Designing a minibinder for the ubiquitin-like domain of DDI1 homolog 2

A leucine near the end of a helix, flanked in sequence by two glutamates, marks this site on the ubiquitin-like domain of Xenopus tropicalis protein DDI1 homolog 2. Facing it is an 88-residue helical minibinder. All structures and outcomes here come from computation, and none from experiment.

The target: MLITVYCVRRDLSEVTFSLEVDGDFELENFRALCELESGIPASETLIVYAERPLTNNQRSLASYGLKDGDVVILRQRETPE

The starting binder: SKLEEKFIKVVEVIFKHLLLRVKEKDKKVVLETLEELIEIIRDGADLDKVRELFDRKYKKMSEEDKELFNRIKNIMVRLVSPYKKKAQ

This is the structural model for those sequences.
Amino acid sequence: MLITVYCVRRDLSEVTFSLEVDGDFELENFRALCELESGIPASETLIVYAERPLTNNQRSLASYGLKDGDVVILRQRETPE
Amino acid sequence: SKLEEKFIKVVEVIFKHLLLRVKEKDKKVVLETLEELIEIIRDGADLDKVRELFDRKYKKMSEEDKELFNRIKNIMVRLVSPYKKKAQ
Repeated sequence: MLITVYCVRRDLSEVTFSLEVDGDFELENFRALCELESGIPASETLIVYAERPLTNNQRSLASYGLKDGDVVILRQRETPE
Repeated sequence: SKLEEKFIKVVEVIFKHLLLRVKEKDKKVVLETLEELIEIIRDGADLDKVRELFDRKYKKMSEEDKELFNRIKNIMVRLVSPYKKKAQ
């Protein structure tokens, strides 16, 4: 499935990128792809889907309801986790 | 194993995205890294061998792609460690 990532950095700059992933990928692996594309360490990011943070790294993307063509927000946090 | 093949598929997807970002001249080094990394994963996923692999290949990358390659190194080291614990 193709997911669009809307990335907001700490300095409020914005970038958008797309990830081709499988629905059975765990969130941890999706966060790794976000780190590769954005350059922001996964430990400093929050992923928001449908206005809710995704927090369990062992859950699959499909279990969170992610579908082909969906958009997620990748936000750089003000302080490290 | 089923866990091993699932993890290798994840690694392949990550490297697919890396290949889309690197310069053409660096793609051979990236593909070599992927092949050797899969071998290390199949042979017990030794973290020291993973680090040594990335450090050796880093020297072969053009300056333009060294930062991106270092980013992938840090990601892979972080993913291999918990995979190794699950595979035990």

That leucine is target L36, which shares a nonpolar patch with F25, A32 and L33, bordered by acidic E26, E28, E35 and E37. The binder meets it with its first and fourth helices. Each variant makes one or two swaps in the incumbent, the best design so far, and is judged against it.

Q: Is the binder worse than the incumbent after H17I+R21Y?

A: Yes, it is predicted to bind far worse. Binder H17 lies against target L19, E20 and L33 and hydrogen-bonds to the E20 backbone. Isoleucine cannot make that bond and rests against target L36 and E37 instead. Y21 reduces a salt bridge with E37 to a hydrogen bond, and binder L18 and R71 lose hold of L36. Either swap could be responsible.

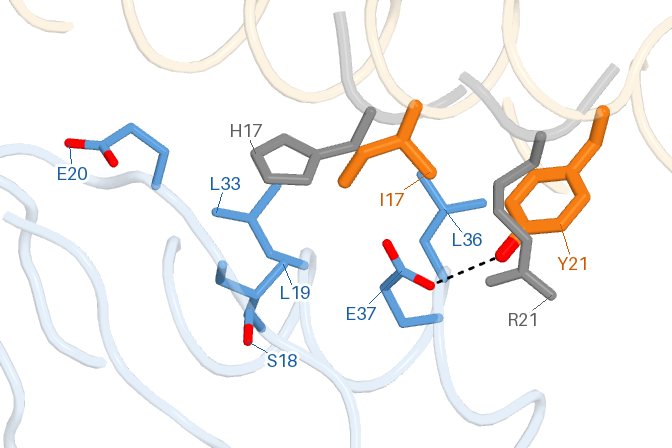
H17I+R21Y near target L19, E20, L33, L36 and E37, with old side chains gray, new ones orange and target residues blue. In every panel, a dashed line is a polar contact in that particular model; the discussion ignores those that don't recur across predictions.

Q: Briefly: K86R and binding?

A: No real effect is predicted. Lysine and arginine both form a salt bridge with target E26, so one positive charge seems as good as the other. The incumbent stays.

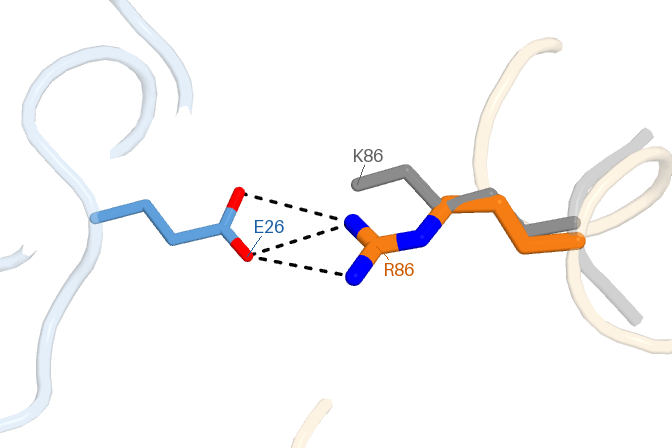
K86R beside target E26.

Q: Would the binder bind better or worse after I14V+L79F?

A: Much worse, by the prediction. The smaller V14 still touches target L33, while F79 trades target E28 for A32. Binder H17 also loses E20 and L33 and bonds to target E37 instead. The pair may unsettle the first helix, but the swaps cannot be judged separately.

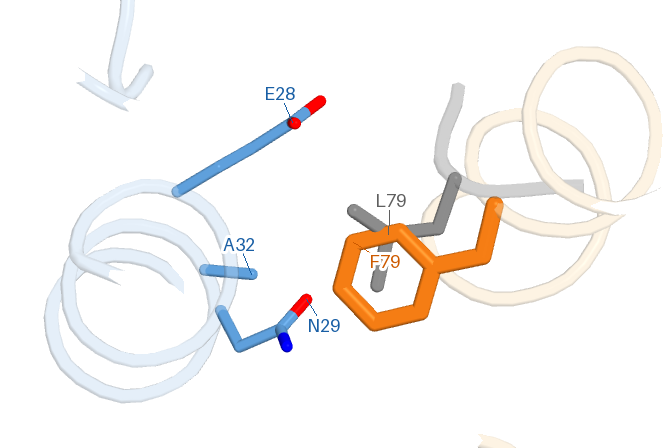
L79F near target E28, N29 and A32.

Q: Is V13T+I72M affinity-enhancing, affinity-reducing or affinity-neutral?

A: Affinity-enhancing, as modelled. T13 meets target F25 as valine does, and M72 meets target L36 as isoleucine does, so the contacts do not explain the gain. Flexible methionine may fit L36 more comfortably, though neither swap can claim the credit alone. Both enter the incumbent.

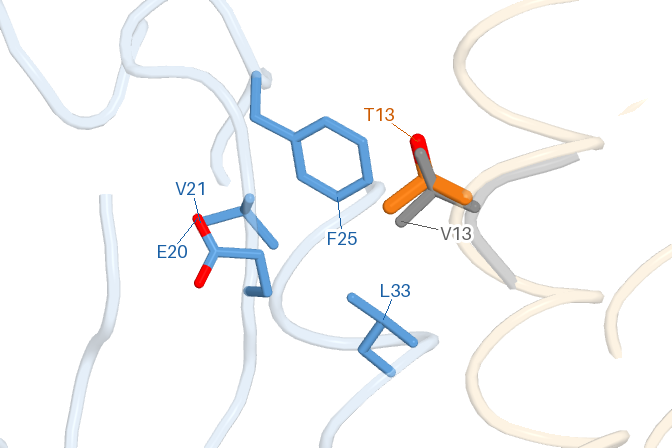
V13T near target E20, V21, F25 and L33.

Q: Does E5R make this a weaker binder?

A: Not weaker, just about equivalent in the model. Neither residue keeps a lasting contact with the target, which is probably why reversing the charge matters so little. E5 stays.

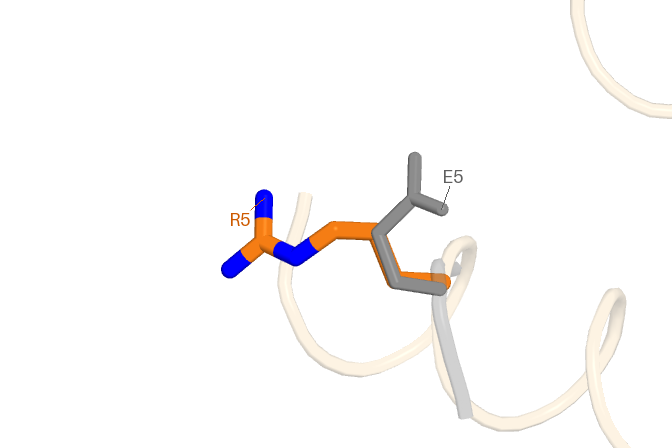
E5R, with no target residue close enough to be drawn.

Q: How does R21N+L68D change affinity for the target?

A: It lowers the predicted affinity. In the incumbent, R21 forms a salt bridge with target E37 and bonds to the backbone of L36 and E37. The shorter N21 keeps only a hydrogen bond to E37. D68 hardly reaches L36, where leucine makes nonpolar contact, and binder R71 loses its bond to the L36 backbone. Removing a positive charge and adding a negative one plausibly suits this acidic rim poorly.

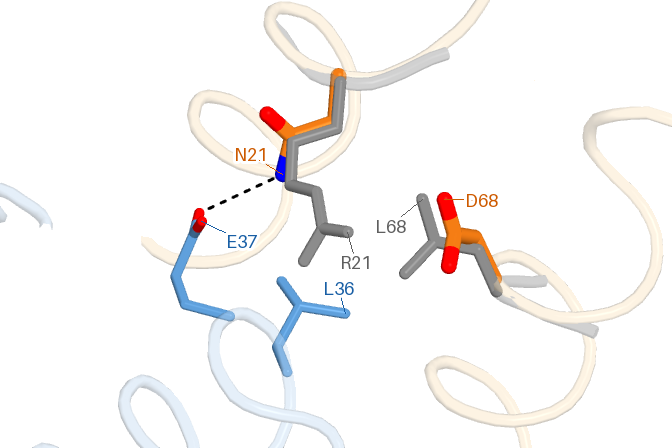
R21N+L68D beside target L36 and E37.

Q: Does H17Q+P82K leave the binder worse than the incumbent?

A: No, it is expected to bind about the same. Q17 gives up target E20, keeps L19 and L33, and adds L36 and a hydrogen bond to E37. K82 forms a salt bridge with target E28, which proline only grazes. Gains may offset losses, but the E20 bond appears not to be indispensable. Neither swap is kept.

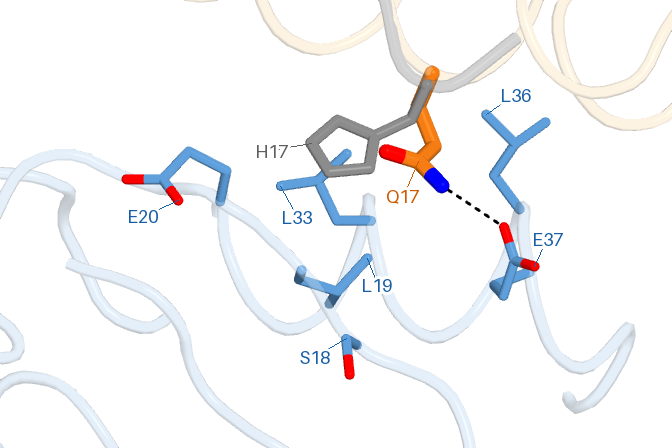
H17Q near target L19, E20, L33, L36 and E37.

Q: In brief, what does I14F do to binding?

A: It improves predicted binding. Isoleucine reaches only target L33, whereas phenylalanine spans F25, A32 and L33. The broad ring seems to fill the nonpolar patch better, enough to outweigh binder L18 leaving target L36 and binder L79 leaving target E28. F14 joins the incumbent.

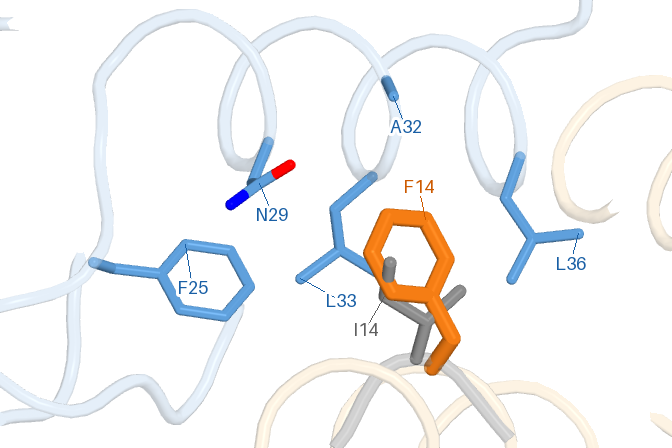
I14F among target F25, N29, A32, L33 and L36.

Q: Better or worse after R21K+I75N?

A: Far worse, the model suggests. K21 keeps contact with target E37 and a bond to its backbone, but loses the salt bridge. Binder I75 lies against target E35 and L36; asparagine leaves both for A32, bonding to its backbone. Binder R71 also stops resting against L36. Uncovering that leucine is a plausible cost, though this variant alone cannot separate the swaps.

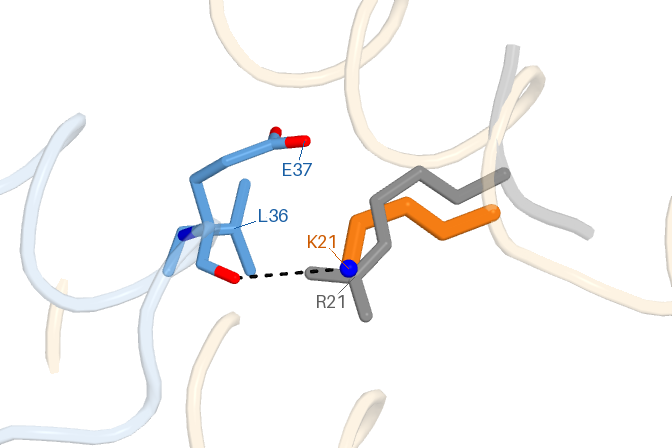
R21K beside target L36 and E37.

Q: How should we categorise L68M+I75A: enhancing, reducing or neutral?

A: Strongly affinity-reducing, as computed. M68 makes real contact with target L36, which L68 by now only brushes, but A75 is too short to hold any target residue. The new contact apparently cannot replace the isoleucine's cover of E35 and L36, although M68 is not tested alone.

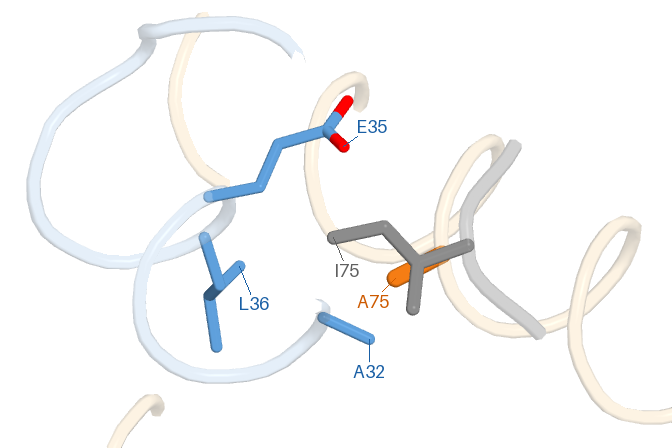
I75A near target A32, E35 and L36.

Q: Might R21K by itself weaken the binder?

A: Not weaker; the prediction is about level. Lysine loses the bonds to the target backbone at L36 and E37, but keeps the side-chain contact and salt bridge with E37. A long, positive side chain seems sufficient. This also points to I75N as the main cause of the R21K+I75N loss. R21 stays.

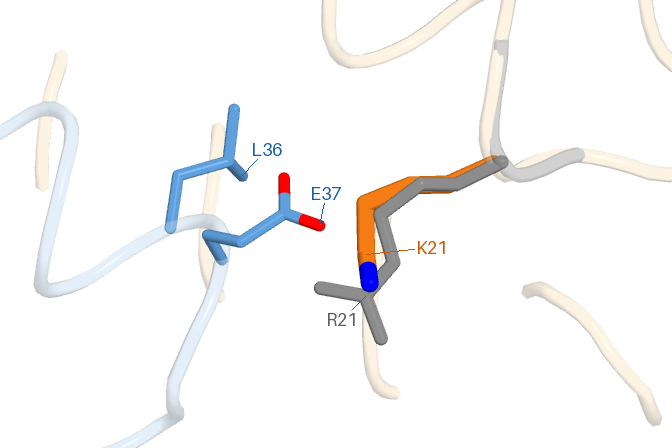
R21K next to target L36 and E37.

Q: What happens to affinity with F14L?

A: It falls sharply in the model. Leucine retains target A32 and L33 but misses F25, and the return of binder L18 to target L36 and binder L79 to target E28 does not compensate. Being nonpolar is apparently not enough here; the ring's shape and reach seem to count.

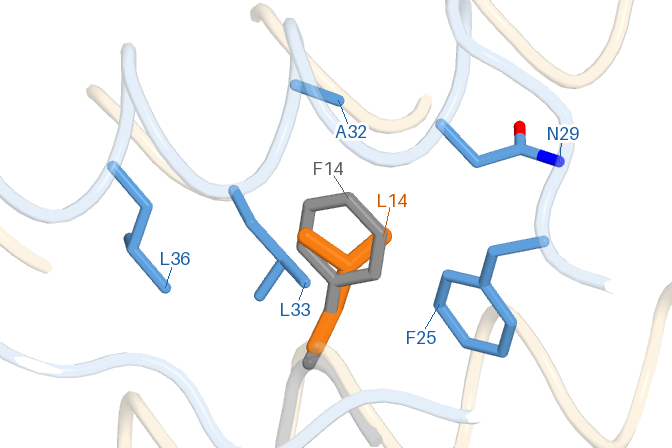
F14L among target F25, N29, A32, L33 and L36.

Q: Is the binder worse than the incumbent with F14I+R21K?

A: Yes, it is predicted to bind worse. I14 retreats to target L33 alone, while K21 keeps the salt bridge with target E37. Binder L18 and L79 regain their contacts, and binder K6 pairs with target E26. Since R21K alone is neutral, losing the ring is the likely cause.

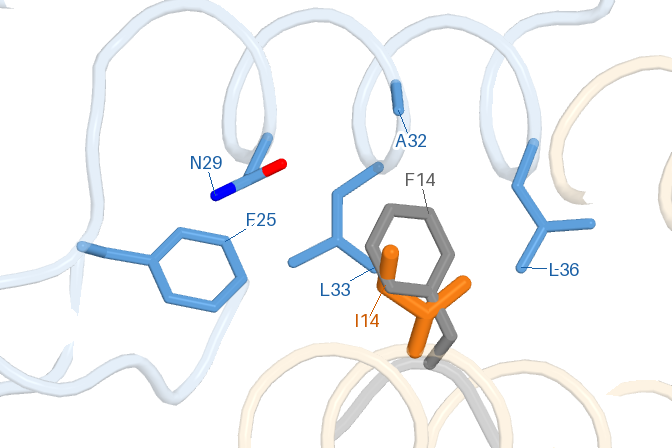
F14I among target F25, N29, A32, L33 and L36.

Q: In short: R71L and binding?

A: Little or no effect is expected. Arginine touches target L36 and G39 and bonds to the L36 backbone. Leucine drops that bond but lies against E35 and L36. Binder R21 also loses its salt bridge with target E37, so neither polar link looks essential, perhaps because nonpolar contact compensates. R71 stays.

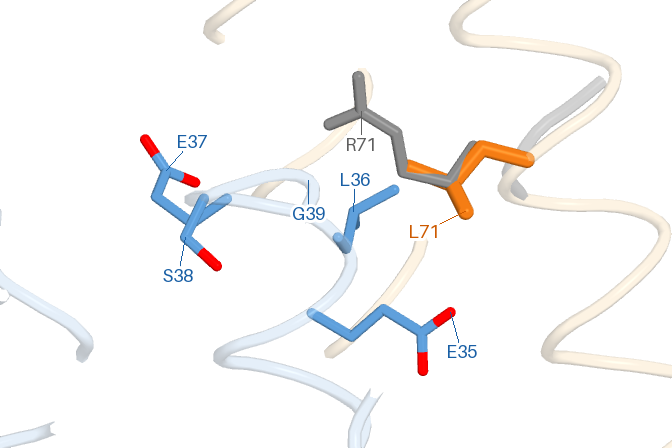
R71L near target E35, L36, E37 and G39.

Q: Would H17R+R78W bind better or worse?

A: Considerably worse, according to the model. R17 keeps target L19 and L33 and exchanges E20 for a salt bridge with E37. W78 touches target E28, A32 and A42 but abandons the salt bridge with E35. Since the H17Q variant tolerates losing E20, suspicion falls on the E35 pairing or the added bulk, with neither isolated.

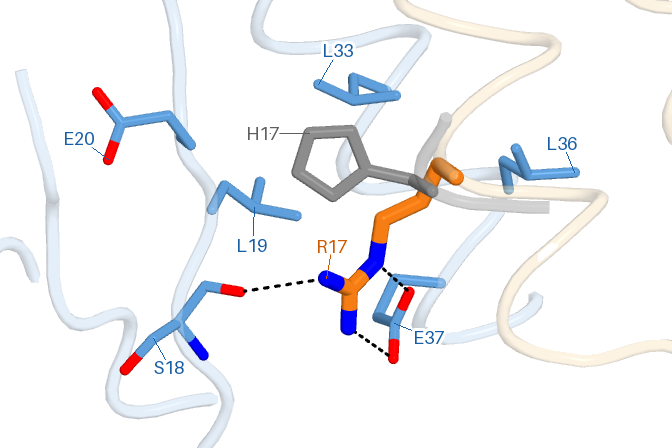
H17R near target L19, E20, L33, L36 and E37.

Q: Which category fits R71Y+R78E: enhancing, reducing or neutral?

A: Affinity-reducing, by a large predicted margin. Y71 looks well placed, touching target E35, L36 and G39 and hydrogen-bonding to E35 and the G39 backbone. E78, however, replaces a salt bridge with a negative charge close to E35. Repulsion is the likelier explanation, though the tyrosine may contribute.

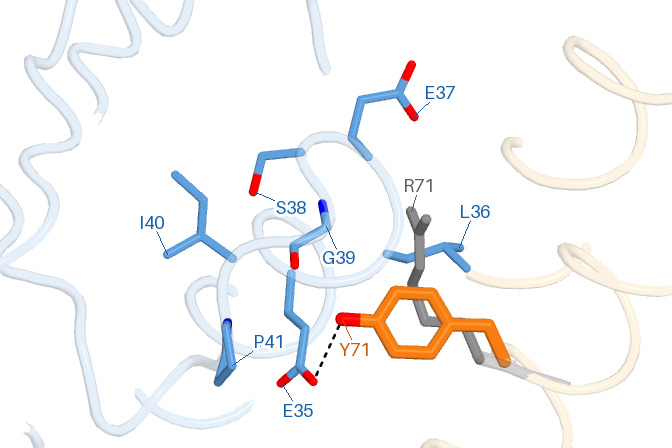
R71Y near target E35, L36, G39, I40 and P41.

Q: Could M72V make this a weaker binder?

A: Yes, a weaker one, as modelled. Valine still touches target L36, and binder L68 and K6 gain contacts with target L36 and E26, but binder F14 loses target F25. The short, branched side chain may change how the helices sit. That fits a contribution from methionine to the V13T+I72M gain, without proving it.

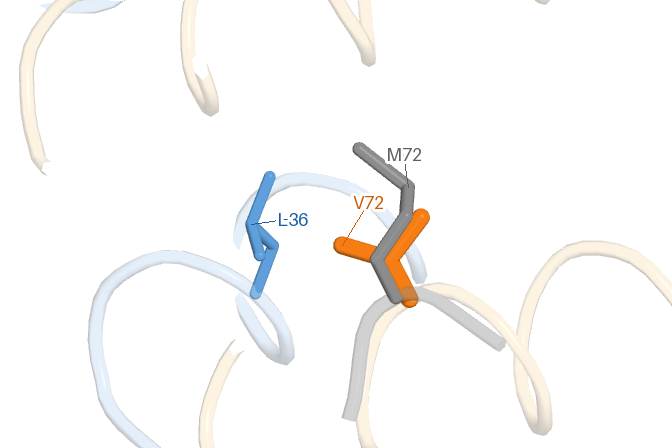
M72V beside target L36.

Q: How does I75M change affinity?

A: It greatly lowers the computed affinity. Methionine keeps target E35 but moves from L36 to A32, and binder R71 loses target G39. Like asparagine and alanine at this position, it leaves L36, which suggests that isoleucine's branched shape matters as well as its nonpolar character.

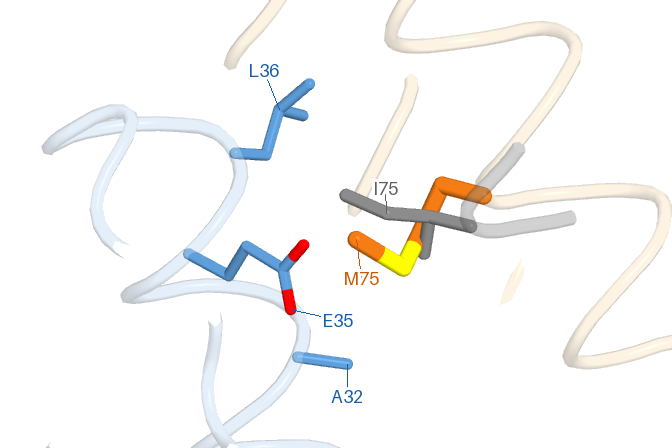
I75M near target A32, E35 and L36.

The best design overall carries V13T+I14F+I72M. It is predicted to bind far better than the starting binder, and its modelled interface is a confident one.

Its sequence: SKLEEKFIKVVETFFKHLLLRVKEKDKKVVLETLEELIEIIRDGADLDKVRELFDRKYKKMSEEDKELFNRMKNIMVRLVSPYKKKAQ

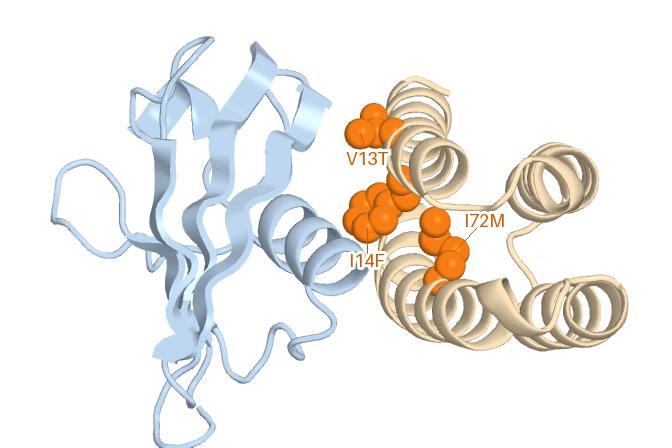
The whole final complex, with the target pale blue, the binder pale orange and the side chains that differ from the start as orange spheres.

What does this target want from a binder? The predictions favor close nonpolar cover of its central patch. On the first helix, that means phenylalanine at binder position 14 across target F25, A32 and L33, with V10 and T13 also meeting F25. On the fourth, it means isoleucine at 75 and methionine at 72 against target L36. Binder position 71 lies against L36 too, and accepts arginine or leucine.

Around the rim, the predictions favor arginine or lysine at binder position 21, facing target E37, and arginine at 78, facing E35, although the evidence for 78 comes only from paired swaps. Histidine at 17 covers target L19, E20 and L33, and glutamine may serve as well. The swaps at 5 and 86 offer no modelled gain.

The predictions argue against smaller aliphatic residues at 14, valine at 72, replacements at 75 that let go of target L36, and probably new acidic side chains beside the target's glutamates. They also caution against trusting a new contact on sight, since several variants gain one and still lose ground.